Designing a minibinder for ribosomal protein bL27

The target is bL27, a protein of the large ribosomal subunit, from the Parcubacteria group. Its binding site is made mostly of loops and neighbouring strands.

Target sequence: MAHRKAGGSTQLGRDSISKRLGVKIFGNQAVQKGQIIVRQRGTKYKPGKNVKRAEDDTLFAMQDGLVQFKAKKTLSFTGKLTKKTFVSVVEKNPKKSTTQKSAKKK

Starting binder, 78 residues: DLLAEFLRYHRRYKRLDDQGNEAAYRRLRRYFKRYKADRFRAYLRRYREENPDDEDRVIMAEQMLEWIDELEAEEDDQ

The two are predicted to dock like this:
């Protein structure tokens, strides 16, 4: 195999920003709106509540809160059951039963 | 304790990757492989086994174990 000579002028890692894939904020950890939770190429993780998927399949938070991962079994279009993990952001104070704003002081 | 240490390590790794600091990243990876990976794997497997009904924690531990495996599988530049 001796044909790797391509002096290709693509980006040879000069670029950038984040180079590696994977979970960037694990479950039960705090996240702020706009932070990246998962970088992926493809949809290993699916967006759930308060999470949006970007064009490059990155999942990012749409609200502040705690990251939650949940696995669900779903049927693929081939008929096989597959386990898919959804990523959501939940509120730190889920019991919001009254109208006051005394949620938390800083 | 060990979970908090893992998270600090993961955050440092993430920051070095975001900065493109490959020399520091490779140094951190070499250190982690040599001194930390086995301990964290053992801890994470036990953490998962001790919390089998807590799906969030089981999924987190599995993700962290996968992260260790992927970190170790990255090739160094020769």
């Amino acid at each position: 195999m001796a044909h790797r000579k391509a002096g290709g002028s693509t980006q040879l890692g000069r670029d950038s920003i984040s180079k590696r894939l994977g979970v960037k904020i694990f479950g039960n950890q705090a996240v702020q709106k706009g932070q990246i939770i998962v970088r992926q190429r493809g949809t290993k993780y699916k967006p759930g509540k308060n999470v949006k998927r970007a064009e490059d399949d990155t999942l990012f938070a749409m609200q502040d809160g705690l990251v939650q991962f949940k696995a669900k079994k779903t049927l693929s279009f081939t008929g096989k059951l597959t386990k898919k993990t959804f990523v959501s952001v939940v509120e730190k104070n889920p019991k919001k039963s009254t109208t006051q704003k005394s949620a938390k002081k800083k | 304790d060990l979970l908090a240490e893992f998270l600090r390590y993961h955050r440092r790794y993430k920051r070095l990757d975001d900065q493109g600091n490959e020399a520091a990243y490779r140094r951190l990876r070499r250190y982690f492989k040599r001194y930390k990976a086995d301990r964290f794997r053992a801890y994470l497997r036990r953490y998962r086994e001790e919390n089998p009904d807590d799906e969030d924690r089981v999924i987190m531990a599995e993700q962290m174990l996968e992260w260790i495996d992927e970190l170790e599988a990255e090739e160094d530049d020769q």

All structures and binding outcomes here are computed predictions, not measurements.

At the start, binder helices 1 and 3 lie against the target loop carrying F26, helix 3 also meets target F69 and K70, and binder D17, E22 and E74 form salt bridges with target R20. Each trial makes swaps in the current lead, initially this design, and is compared with it.

What happens with E22A and E74D? The pair is expected to reduce affinity sharply. Alanine on helix 2 gives up the salt bridge to target R20, although the shorter acid at loop position 74 keeps its own. The binder shifts and loses other contacts with that arginine, suggesting that this cluster helps position it.

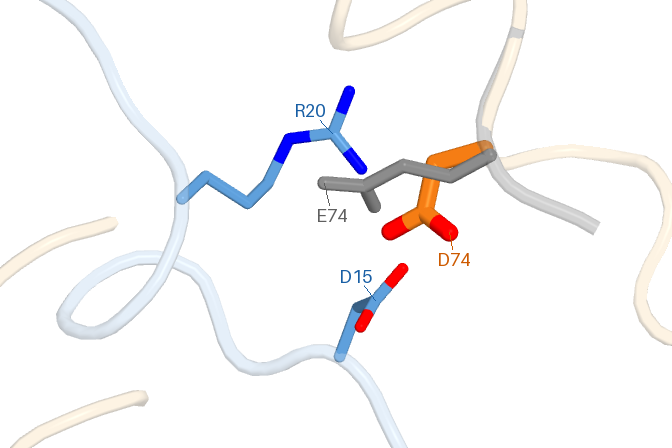
E74D near target D15 and R20, with the old binder laid onto the new pose; old side chains are gray, new ones orange and target residues blue. Dashes in these pictures mark polar contacts in a single prediction; the discussion ignores those that don't recur across predictions.

How does I59Y, on helix 3, fare? It is predicted to bind worse. Isoleucine rests against target F69 and K70; tyrosine keeps F69, trades K70 for A71 and hydrogen-bonds to T85. Binder Q63 loses contact with target V23, so the larger ring may disturb the fit nearby.

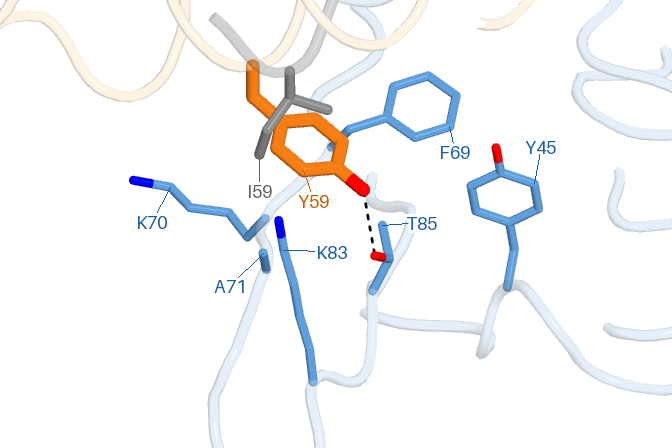
I59Y among target F69, K70, A71 and T85.

What about R57A with M60N, also on helix 3? They are predicted to be tolerated, with no real change, and are not kept. Position 57 has no steady contact either way, and position 60 only grazes the target around G27, so probably little is at stake.

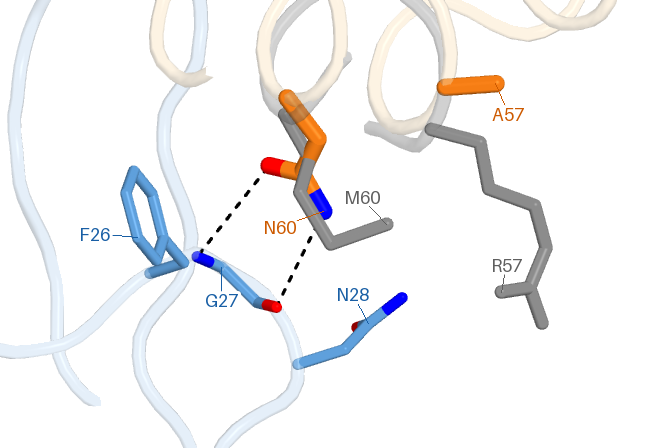
M60N and R57A beside target F26, G27 and N28.

What follows from D17N with R57Q? A large predicted loss. On helix 1, aspartate engages both the charge and the backbone of target R20. Neutral asparagine hydrogen-bonds to that arginine and to the backbone of target I17, but cannot form a salt bridge. Binder Q57 merely brushes target N28, making the missing charge the likelier cause.

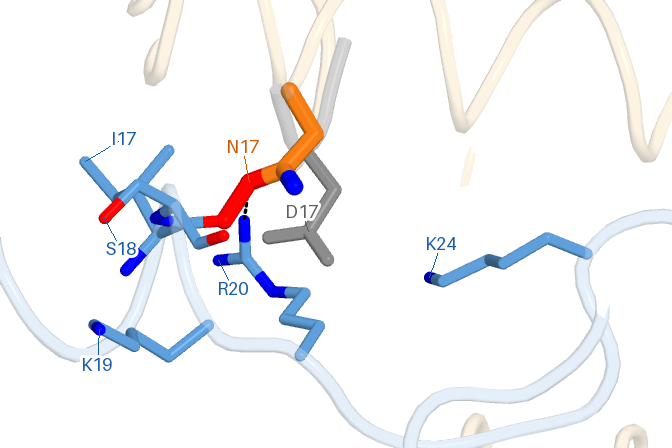
D17N with target I17, K19 and R20.

And D17F together with I59M? This is predicted to be very damaging. Phenylalanine removes an acid from target R20, and flexible methionine replaces a branched side chain against target F69 and K70. The binder cannot be placed reliably, so the two effects stay unresolved.

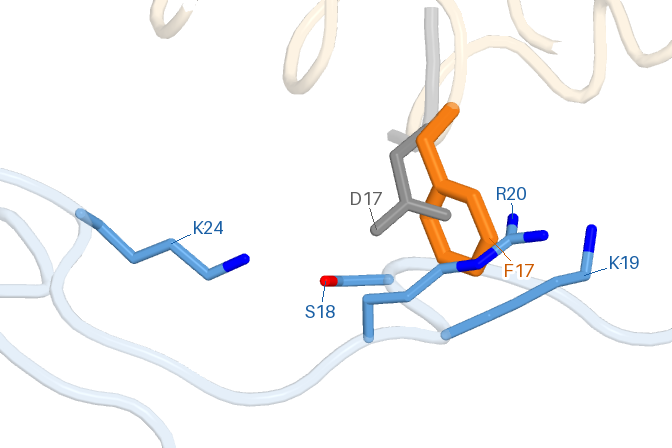
D17F laid onto the earlier pose, near target K19 and R20.

What does D18F do alone? It is predicted to bind far worse, with no dependable pose. This helix 1 aspartate has no steady target partner, so the contacts do not explain the result.

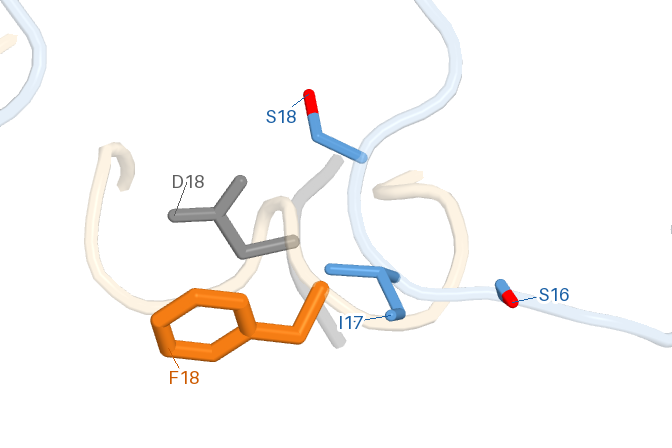
D18F laid onto the earlier pose, near target S16, I17 and S18.

How do Y13W and Q19R, on helix 1, compare? Predicted binding is about the same, and the current lead stays. Tryptophan gains contact with target R20, while position 19 loses a faint touch on target I17. An added contact need not bring a predicted gain.

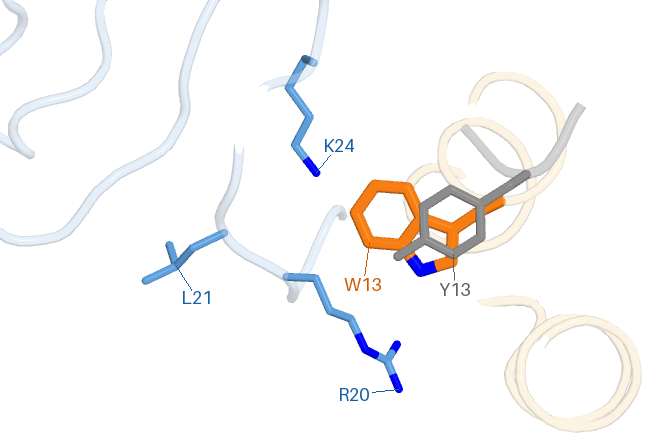
Y13W beside target R20, L21 and K24.

What comes of L7I with E74L? They are expected to reduce affinity. Position 7 on helix 1 still meets target Q29, but leucine at 74 exchanges the salt bridge to target R20 for contact with target D15 and I17. The binder moves, and its R29 pairs with target D15, while its H10 and D17 lose hydrogen bonds to the target backbone. That appears to be a poor trade.

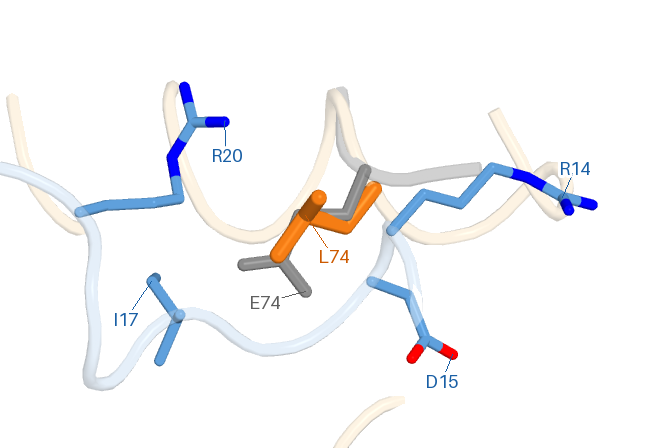
E74L near target D15, I17 and R20, with the old binder laid onto the new pose.

What is the effect of D56E and L71I, on helix 3? The pair is predicted to bind better and becomes the current lead. Aspartate only skims target N28, Q68 and F69, whereas glutamate, one carbon longer, hydrogen-bonds to Q68. Position 71 has no steady contact in either form. Extra reach is a plausible explanation, though the swaps are not separated.

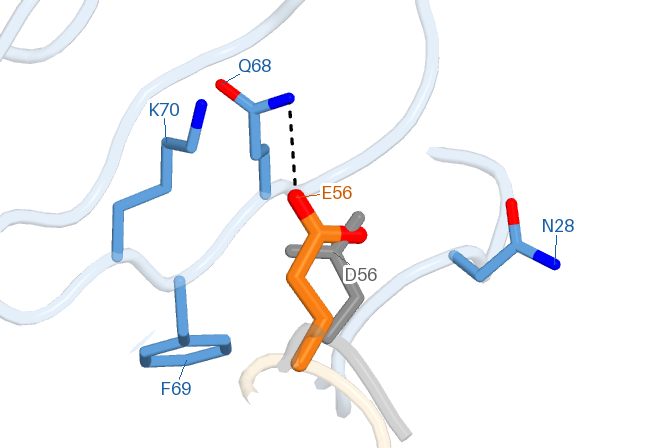
D56E with target N28, Q68, F69 and K70.

How does H10M with D18T turn out? It is predicted to be highly damaging, leaving the pose uncertain. On helix 1, histidine hydrogen-bonds to the backbone of target V23 and nestles against K24 and F26; methionine has neither its ring nor its hydrogen-bond donor. Binder D18 only grazes target S18, but the D18F result warns against dismissing that swap.

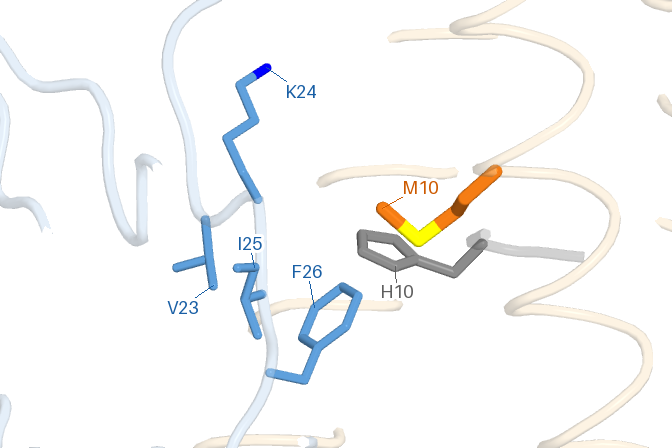
H10M beside target V23, K24 and F26.

What if E22R is combined with E66Q? Affinity is expected to fall steeply. Position 22 loses its salt bridge to target R20, and position 66 on helix 3 loses its bridge to target K44. Binder D17 also stops pairing with R20, perhaps because the new positive charge unsettles the cluster.

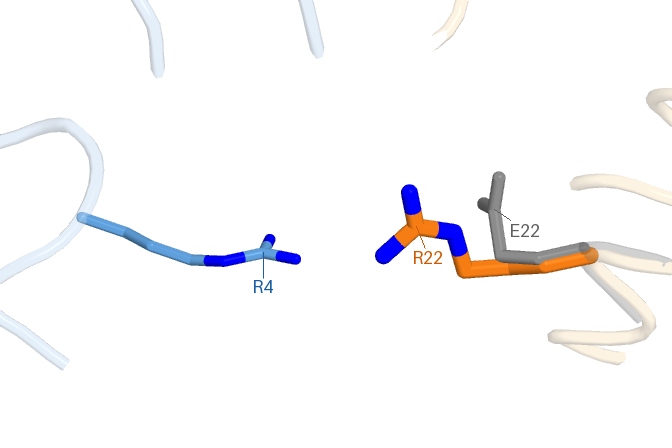
E22R and target R4, with the old binder laid onto the new pose.

Where do H10N and Y25A lead? To a large predicted loss. Asparagine still touches target F26 but loses K24 and the backbone bond to V23. Alanine on helix 2 removes the ring lying against target R20, and the shifted binder loses its E22 salt bridge too. Either smaller side chain could be responsible.

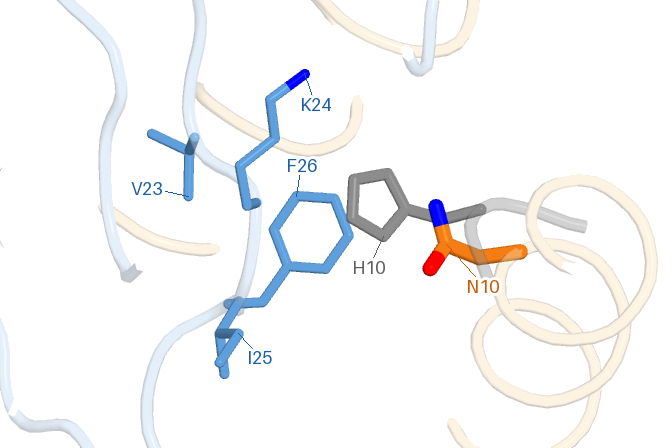
H10N beside target V23, K24 and F26.

What about E22Q with M64W? The variant is predicted to bind much worse and has no trustworthy pose. Glutamine removes a charge facing target R20, while tryptophan on helix 3 may crowd target F26, where methionine sits in the current lead.

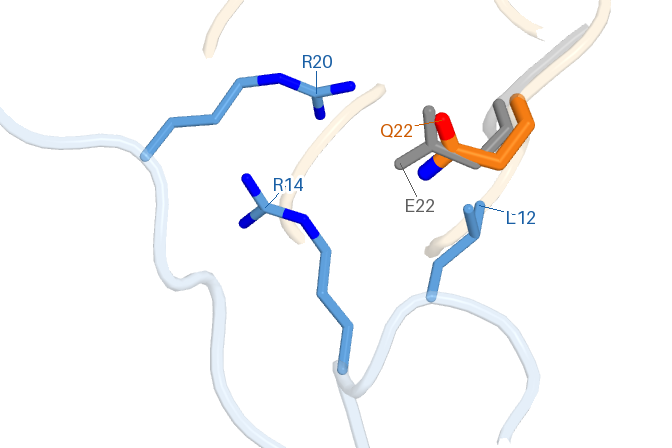
E22Q laid onto the earlier pose, near target L12, R14 and R20.

What do E56D and D77G do? They are expected to reduce affinity. Shortening position 56 loses the hydrogen bond to target Q68, while loop position 77 has no steady contact before or after. This supports the argument from reach, although glycine may contribute.

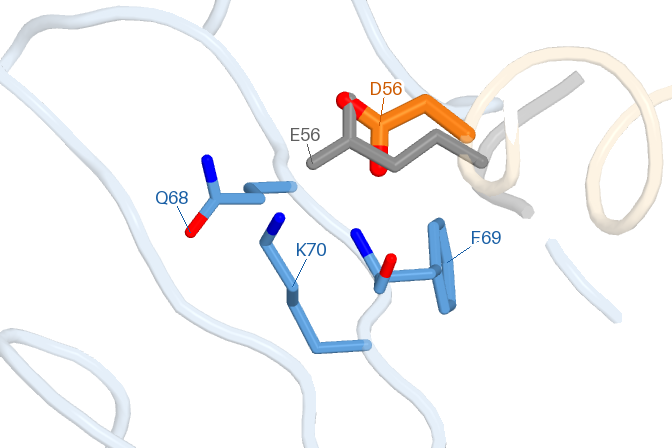
E56D with target Q68, F69 and K70.

How does K14V, on helix 1, perform? It is predicted to be advantageous and joins the current lead. Both side chains lie against target K24, so the benefit may come from keeping that contact while removing a positive charge beside a lysine.

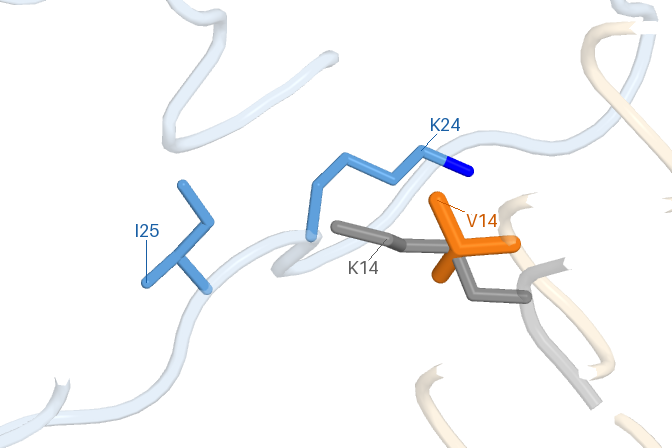
K14V next to target K24 and I25.

What results from H10Y with R11L? A large predicted loss, with no reliable placement. Tyrosine is probably too long to reproduce histidine's bond to the backbone of target V23. Leucine, next along helix 1, cannot make the hydrogen bond that binder R11 now offers target Q29.

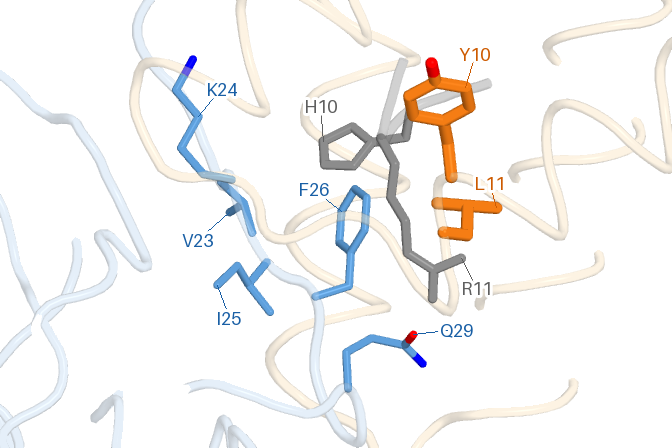
H10Y and R11L laid onto the earlier pose, near target V23, F26 and Q29.

And A37L on helix 2, with P52A in a loop? They are expected to enhance affinity, and both enter the current lead. Neither position has a steady target contact before or after. Elsewhere, binder E55 gains a salt bridge to target K83, while binder E56 loses its bond to target Q68. The swaps may adjust how helix 3 sits, but the contacts give no direct explanation.

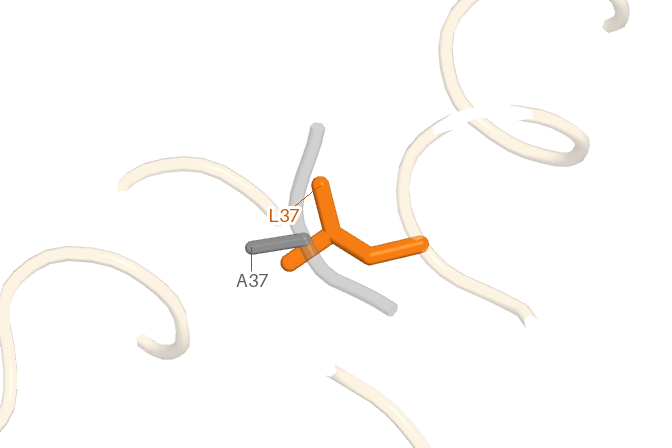
A37L, with no target residue close enough to be drawn.

What happens with V14L and E56K? They are predicted to be severely damaging, and the pose becomes uncertain. Leucine adds bulk beside target K24, and lysine replaces an acid lying against target K70. Charge repulsion is plausible, but crowding cannot be excluded.

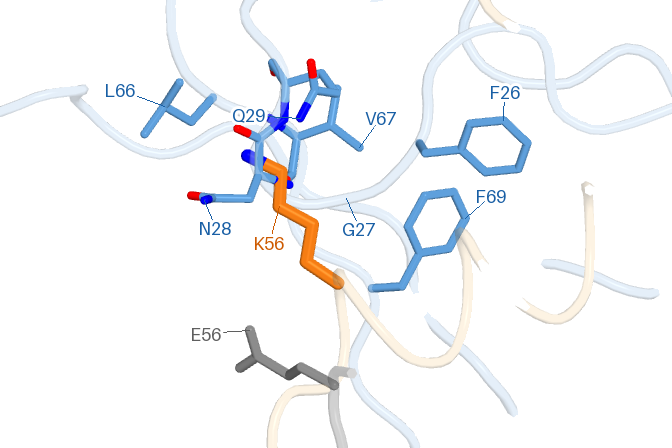
E56K laid onto the earlier pose, near target N28, Q29 and F69.

The best design carries K14V, A37L, P52A, D56E and L71I. It is predicted to bind far better than the start, with a confidently modelled interface.

Its sequence: DLLAEFLRYHRRYVRLDDQGNEAAYRRLRRYFKRYKLDRFRAYLRRYREENADDEERVIMAEQMLEWIDEIEAEEDDQ

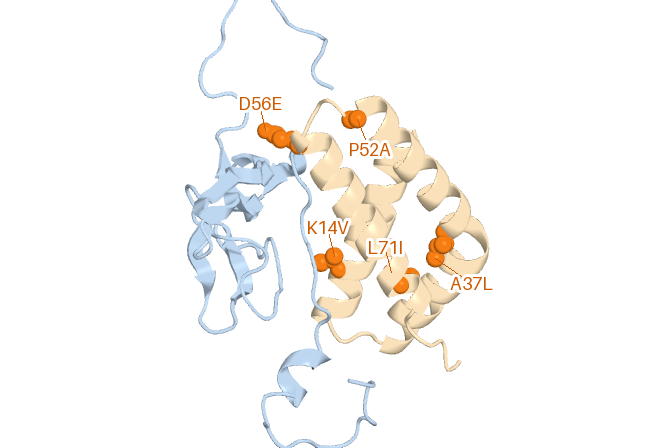
The whole final complex, with the target pale blue, the binder pale orange and side chains that differ from the start as orange spheres.

The predictions favor a binder that surrounds target R20 with acids at 17, 22 and 74 and a tyrosine at 25. They also favor histidine at 10, bonded to the backbone of target V23. Every variant that replaces one of these is predicted to bind worse, though always alongside a second swap. Hydrophobic binder residues F6, L7 and M64 cover target F26, while binder Q63 hydrogen-bonds to target Y45.

Near the target's lysines, the predictions favor acidic or compact nonpolar side chains: valine at 14 against target K24, isoleucine at 59 and glutamate at 56 against target K70, and glutamates at 55 and 66 paired with target K83 and K44. They argue against phenylalanine at 18, tyrosine at 59 and, less certainly, positive charge at 22 or 56.